A methionine sits on a helix at the heart of this binding site, with a phenylalanine and a proline for greasy company and charged side chains around the rim. It belongs to our target, a nucleotidyl transferase of the AbiEii/AbiGii toxin family from Brevundimonas.

The target sequence: MTALPRPLIQSLEMLAATAEALDLRNDWIVFGGAAMALSGVTDQPVPDIDILTSQETAEELIDAFGGQIITPPAPDRFRSRLLARIDGTPVPIEIMVGLEVKTDDGWAPVNFRTRVDRPVQDRHIPTPRTAEQAAMARRFGRPKDLQRAEALDKLTD

The starting design, a 66-residue minibinder: SRRERRREAVRRIIRILQDELAALLEEERHQPGDSPRSRQIRRAIAEIRSILADLRERLAELERED

This is the structural model for those sequences.
Amino acid sequence: MTALPRPLIQSLEMLAATAEALDLRNDWIVFGGAAMALSGVTDQPVPDIDILTSQETAEELIDAFGGQIITPPAPDRFRSRLLARIDGTPVPIEIMVGLEVKTDDGWAPVNFRTRVDRPVQDRHIPTPRTAEQAAMARRFGRPKDLQRAEALDKLTD
Amino acid sequence: SRRERRREAVRRIIRILQDELAALLEEERHQPGDSPRSRQIRRAIAEIRSILADLRERLAELERED
């Protein structure tokens, strides 16, 4: 298995250490490219770490890391109630609260029903199970998401 | 307390970055002088030192307010 890039490992370790110290429990989950890399899709760049949190957790993470709430881009396929960015890690962290994706039936919430703790150094990062990540990537439906879903289908667990 | 948890979080982040800085400095010692990898390592070192400076100031601020 190809090792993850060191900046990504360091950033995930910082995130996990902070979540432990703040006692965030199950109120955060990593998804997107970083979660896919942790699940075994290691041949694609991971320019940022995407997480879903509650509003309260987002604010605690910003306070700890020194990040900021930013203006979301104009929605076309995705929107969120809050978007925050932490640049105080080697790989930036993006925090989304109330994330929704546009479907044929309107905007639908992005929620994950599964949770797997992925080891990073001596800490753990929660992600959805590989199958749920693939299903969500297909709901996202961008060409890169469909490619990611195909790569995830080749993995077990 | 909430403030003590924040101080602990910042201390943990500092320790993680200090360990990475030490690893990068060690790797730099084994690189050919002006290689693409050597330049990448130097950029990473500079970035980590900048982040550490900000975090140390943040920690000092949190300790003064207690």

The binder's first helix lies across that methionine, target Met14, while its second helix reaches the target loop around Gly88 and Thr89. Each step edits the working design, meaning the best one so far. All structures and outcomes here are computed rather than measured, so read every effect on binding as a prediction.

Does p.Ala23Glu help or harm binding? Binder Ala23, on the first helix, only grazes target Arg6. The prediction is that it harms, and the edit is dropped. An acid beside an arginine sounds attractive, but the variant cannot be placed reliably on the target, so there are no contacts to explain the loss.

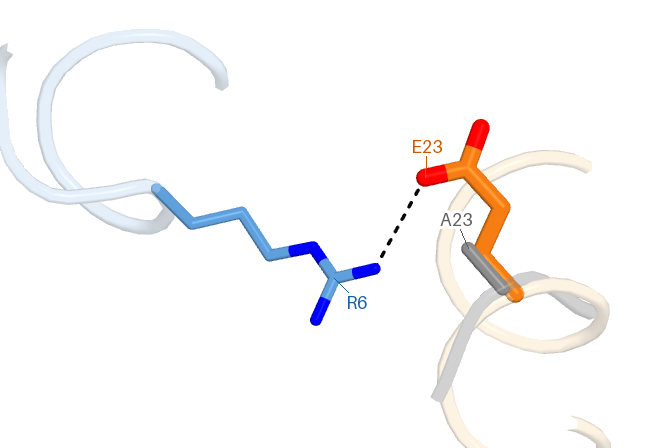
The p.Ala23Glu edit beside target Arg6, with the old side chain in gray, the new one in orange and the target in blue. In every panel, a dashed line is a polar contact in that particular model; the description keeps to bonds found in a majority of the models.

Is p.Ile13Gln likely to strengthen binding? Binder Ile13, on the first helix, rests against target Met14 and Phe65. No, it is predicted to weaken binding greatly, and Ile13 stays. No dependable bound arrangement emerges. Burying a polar amide costs energy unless it finds hydrogen-bond partners, and perhaps that cost goes unpaid in this particular sequence.

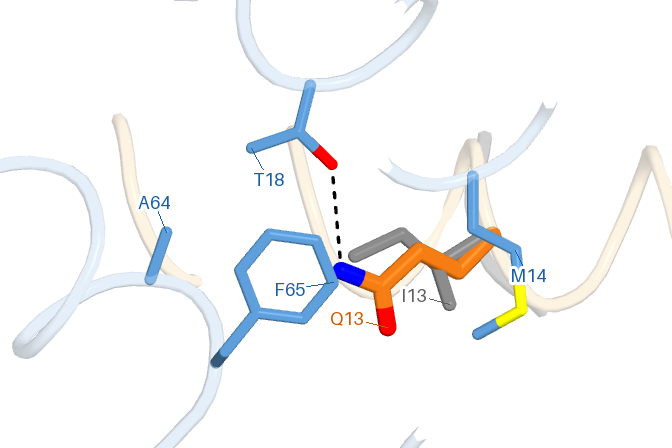
The p.Ile13Gln edit among target Met14, Thr18, Ala64 and Phe65.

What's the binding verdict on p.Glu20Ser together with p.Glu27Trp? Both of these first-helix glutamates form salt bridges with target Arg6, and binder Glu20 also leans on and hydrogen-bonds to target Gln10. Unfavorable: much weaker predicted binding, and neither edit is kept. The binder's position becomes uncertain. Removing both acidic partners of the arginine is a plausible cause, though this step cannot divide the blame.

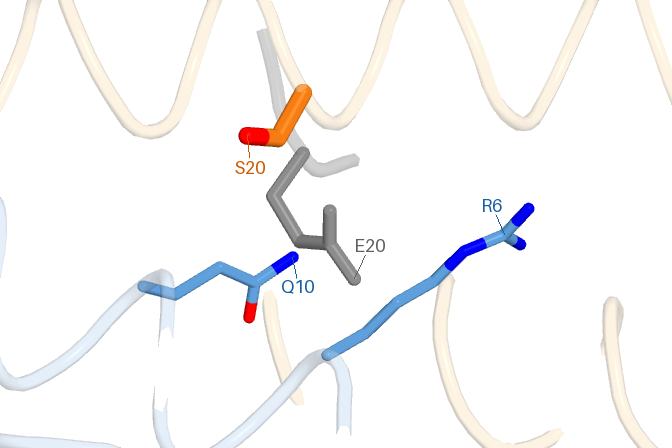
The p.Glu20Ser edit with target Arg6 and Gln10.

Does the p.Arg12Ala variant lose or gain affinity relative to the working design? Binder Arg12, on the first helix, lies against target Ala17 and Ala21 and pairs with target Glu20, while sitting near the similarly charged target Arg123. It loses predicted affinity and is set aside. There is no trustworthy complex to inspect, but alanine presumably gives up the packing and the salt bridge, which may outweigh any relief from repulsion.

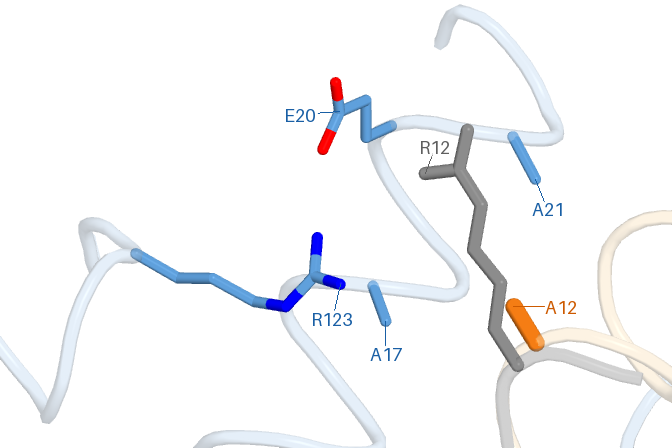
The p.Arg12Ala edit near target Ala17, Glu20, Ala21 and Arg123.

Might p.Ala44Arg make this a weaker binder? Binder Ala44 sits on the second helix and has no lasting contact with the target. Yes, a far weaker one in the prediction, so the starting design stands. The variant finds no convincing placement, leaving it unclear why a long, positive side chain is so costly here.

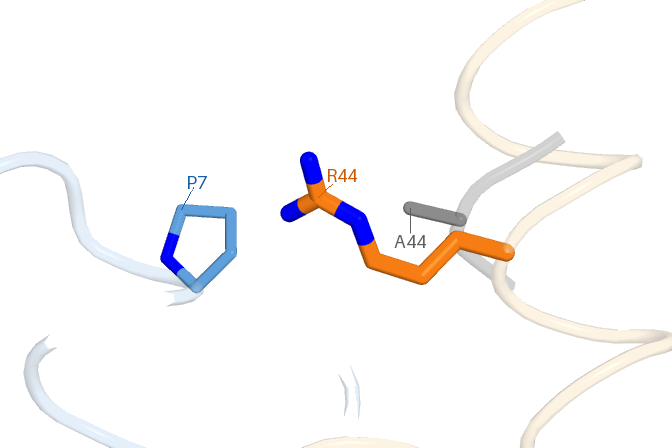
The p.Ala44Arg edit near target Pro7.

Put plainly, does p.Glu27His help or harm? This time binder Glu27, a salt-bridge partner of target Arg6, changes alone. It harms predicted binding severely and is discarded. The modelled complex is too uncertain to read. Histidine is mostly uncharged at neutral pH, so the likely lesson is that the negative charge at position 27 matters even with binder Glu20 intact.

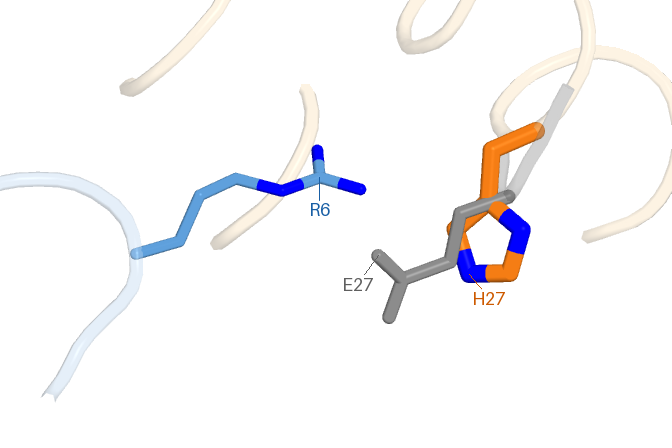
The p.Glu27His edit beside target Arg6.

Is p.Asp19Arg likely to strengthen binding? Binder Asp19, on the first helix, makes no consistent contact with the target. Yes, stronger binding is predicted, and Arg19 enters the working design. The new side chain forms a salt bridge with target Glu13. Swapping a short acid for a long, basic side chain probably supplies both the reach and the charge needed to use that part of the rim.

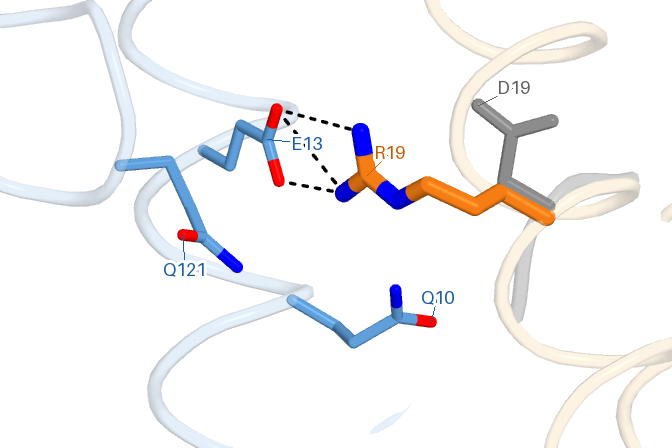
The p.Asp19Arg edit with target Gln10, Glu13 and Gln121.

What's the verdict on p.Gln18Glu? Binder Gln18, next door on the first helix, has no regular partner on the target either. Favorable: stronger predicted binding, and the edit is carried forward. Glu18 does not engage the target any more than glutamine did, so contacts do not explain the gain. An effect on the binder's own helix or overall charge is possible.

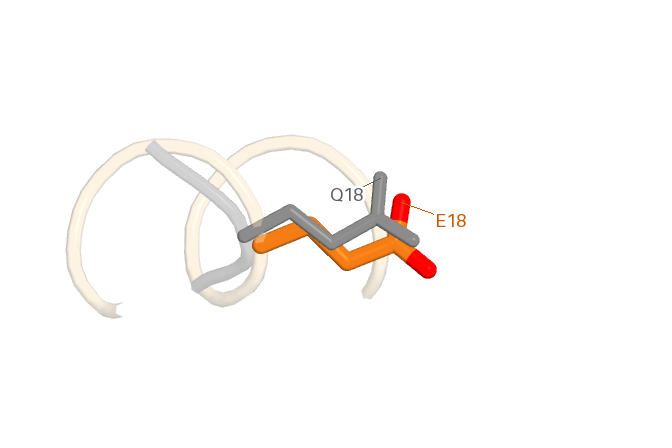
The p.Gln18Glu edit, with no target residue close enough to be drawn.

With Arg19 and Glu18 in the binder, does p.Ala44Arg lose or gain affinity? Binder Ala44 still has no steady hold on the target. The variant is computed to lose affinity, and alanine stays. Arg44 hydrogen-bonds to target Gln10 and presses against target Pro90, while binder Leu17 loses its own contact with that proline. The arginine may be buying new contacts at the expense of useful hydrophobic packing.

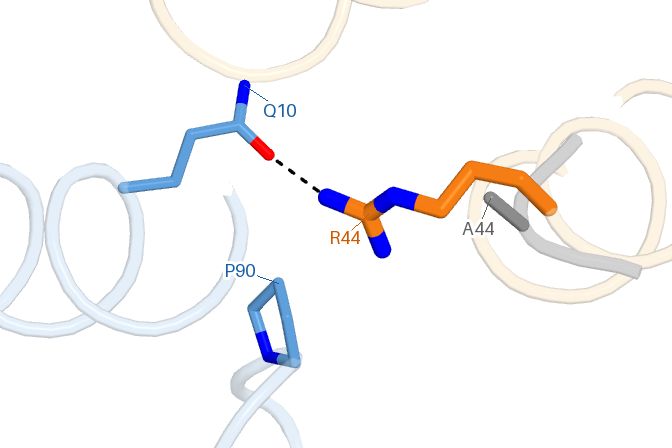
The p.Ala44Arg edit with target Gln10 and Pro90.

Does p.Glu47Gln make for a weaker binder? Binder Glu47, on the second helix, just brushes target Pro90. Not weaker; stronger, in fact, according to the prediction, and Gln47 joins the working design. It forms a hydrogen bond to the backbone of target Pro90. A proline's backbone offers a carbonyl oxygen but no NH, so it needs a donor. Glutamine's amide can donate where a charged glutamate cannot, which probably explains the gain.

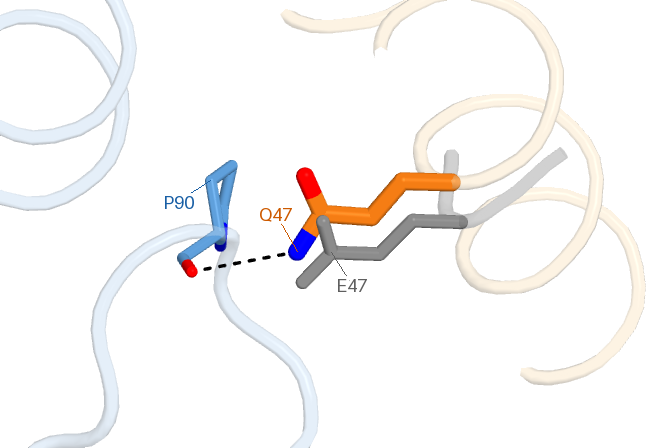
The p.Glu47Gln edit beside target Pro90.

Does p.Glu20Ile help or harm? Binder Glu20 pairs with target Arg6, and meets target Gln10 through both packing and a hydrogen bond. It harms modelled binding by a wide margin, so glutamate is retained. Ile20 still touches target Gln10 but makes neither polar interaction.

Elsewhere, binder Arg6 gains a salt bridge to target Asp63, but binder Gln47 loses its backbone hydrogen bond, and binder Glu8 and Ile51 come away from target Ala21 and Thr89, respectively. Such scattered changes suggest that the acid at position 20 helps seat the whole binder.

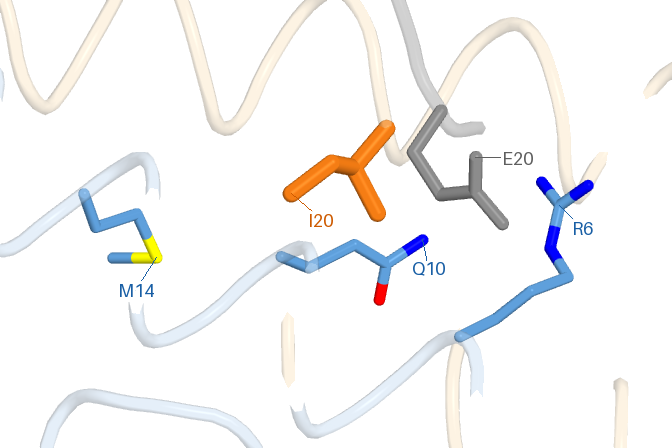
The p.Glu20Ile edit among target Arg6, Gln10 and Met14.

Are p.Arg12Glu and p.Ile13Gln together likely to strengthen binding? Binder Arg12 still touches target Ala17 and Ala21, pairs with target Glu20 and lies near target Arg123, while binder Ile13 covers target Met14 and Phe65. Yes, the pair is predicted to strengthen it, and both edits are adopted.

Binder Glu12 keeps the contact with target Ala17, gives up target Ala21 and Glu20, and forms a salt bridge with target Arg123. Binder Gln13 preserves the packing on target Met14 and Phe65 and adds hydrogen bonds to target Thr18 and the backbone of target Ala64. Binder Arg6 also picks up a salt bridge to target Asp63.

The same glutamine fared very poorly alone in the starting design. Perhaps turning repulsion into attraction at position 12 lets the helix settle where the amide finds partners. Positions 18, 19 and 47 have also changed since then, however, and neither edit can claim the credit by itself.

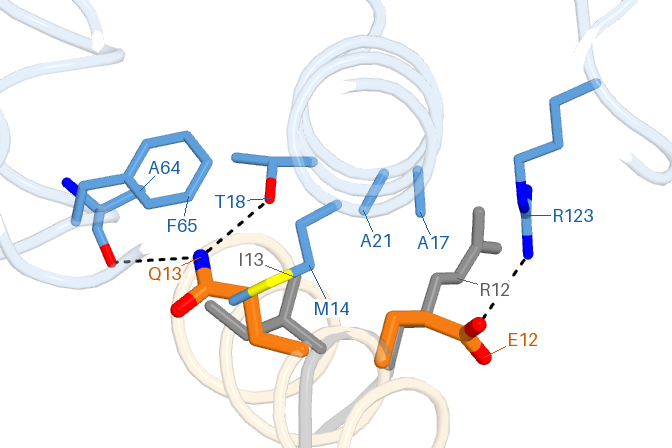
The p.Ile13Gln and p.Arg12Glu edits with target Met14, Ala17, Thr18, Ala64, Phe65 and Arg123.

What's the verdict on p.Ala44Arg in this updated working design? Binder Ala44 remains without a stable target contact. Indifferent: no real change in predicted binding, and the edit is not taken up. Arg44 lies against target Pro7 and hydrogen-bonds to target Gln10, but it also approaches the positive charge of target Arg6. The new contacts and the repulsion may roughly cancel.

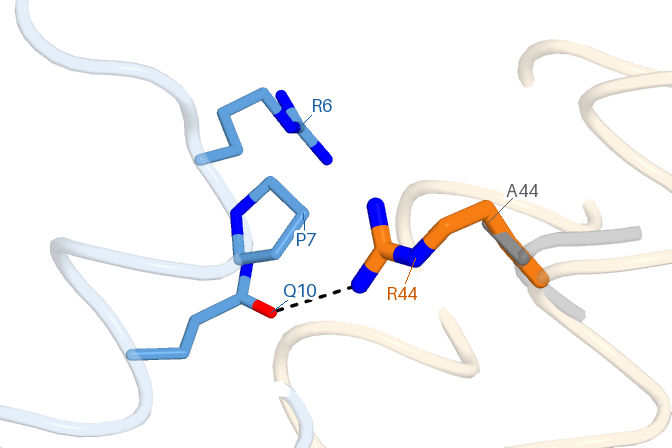
The p.Ala44Arg edit near target Arg6, Pro7 and Gln10.

Does combining p.Arg6Leu with p.Ala44Arg lose or gain affinity? The binder's own Arg6, on the first helix, rests on target Asp63 and forms a salt bridge with it, while binder Ala44 has no persistent partner. Neither gain nor loss is predicted, so the working design is unchanged.

Binder Leu6 nestles against target Asp63 and Ala64, and Arg44 repeats its contacts from the previous step. Binder Arg2 and Arg58 now form salt bridges with target Asp63, which may make up for the one removed.

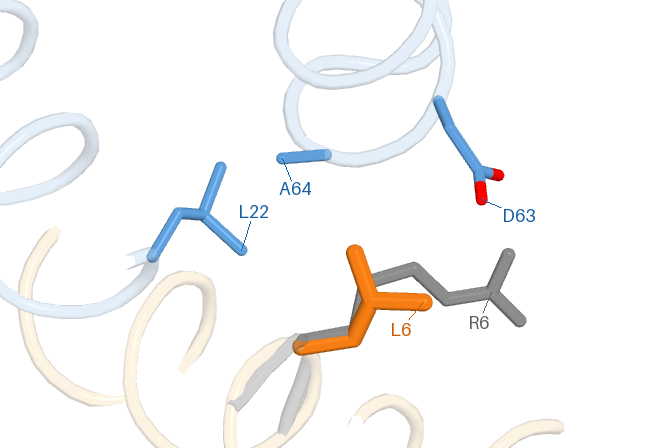
The p.Arg6Leu edit with target Leu22, Asp63 and Ala64.

Might p.Ala23Glu weaken the binder as it now stands? Binder Ala23 still makes only glancing contact with target Arg6. Not weaker, just about equivalent in the prediction, and alanine is kept. Glu23 does form a salt bridge with the arginine this time. With binder Glu20 and Glu27 already attending to that charge, another acid probably has little to add.

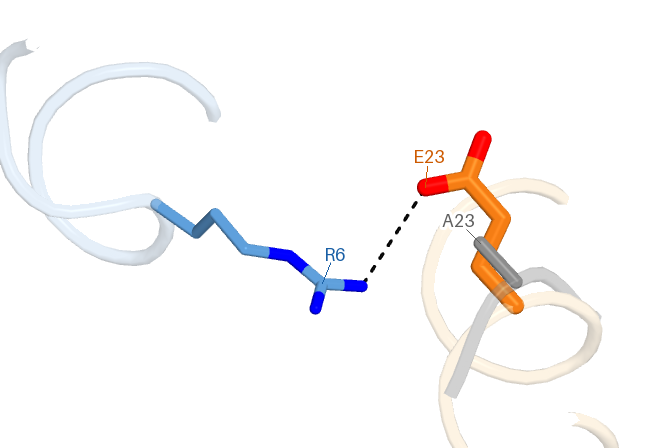
The p.Ala23Glu edit next to target Arg6.

Is p.Gln13Tyr likely to strengthen binding? Binder Gln13 sits against target Met14 and Phe65, hydrogen-bonding to target Thr18 and the backbone of target Ala64. No, it is expected to weaken binding greatly, and glutamine stays. The variant has no reliable bound position. Since both isoleucine and glutamine can fit here, tyrosine's rigid ring may simply be too bulky.

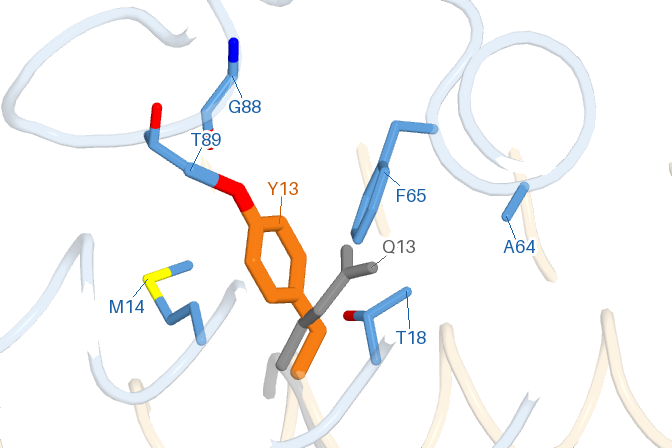
The p.Gln13Tyr edit among target Met14, Thr18, Ala64, Phe65, Gly88 and Thr89.

The best design overall carries p.Arg12Glu, p.Ile13Gln, p.Gln18Glu, p.Asp19Arg and p.Glu47Gln. It is predicted to bind far better than the starting design, and its interface is modelled with confidence.

Its sequence: SRRERRREAVREQIRILERELAALLEEERHQPGDSPRSRQIRRAIAQIRSILADLRERLAELERED

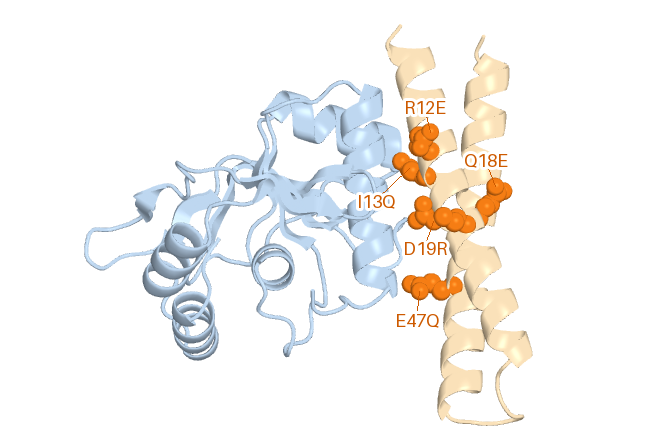
The whole final complex, with the target in pale blue, the binder in pale orange and the side chains that differ from the start as orange spheres.

So what does this target want from a binder? The predictions favor a snug, largely hydrophobic center, with binder Ile16 and Leu17 on target Met14, binder Ala9 on target Thr18, and binder Ile51 on the target loop from Gly88 to Pro90, although none of those positions was varied. At binder position 13 they favor a medium-sized side chain, with glutamine suitable in a setting where its amide finds hydrogen bonds.

Around that center, they favor matched charges: glutamates at binder positions 20 and 27 for target Arg6, arginine at 19 for target Glu13, and, in company with Gln13, glutamate at 12 for target Arg123. A hydrogen-bond donor at binder position 47 suits the backbone of target Pro90, and glutamate at 18 is favored without a clear structural reason.

The predictions argue against removing either acid that holds target Arg6, trimming binder position 12 to alanine, or putting tyrosine at 13. Glutamate at binder position 23 and arginine at 44 are neutral at best and harmful in earlier designs, so both are better left out, even though each can add a contact.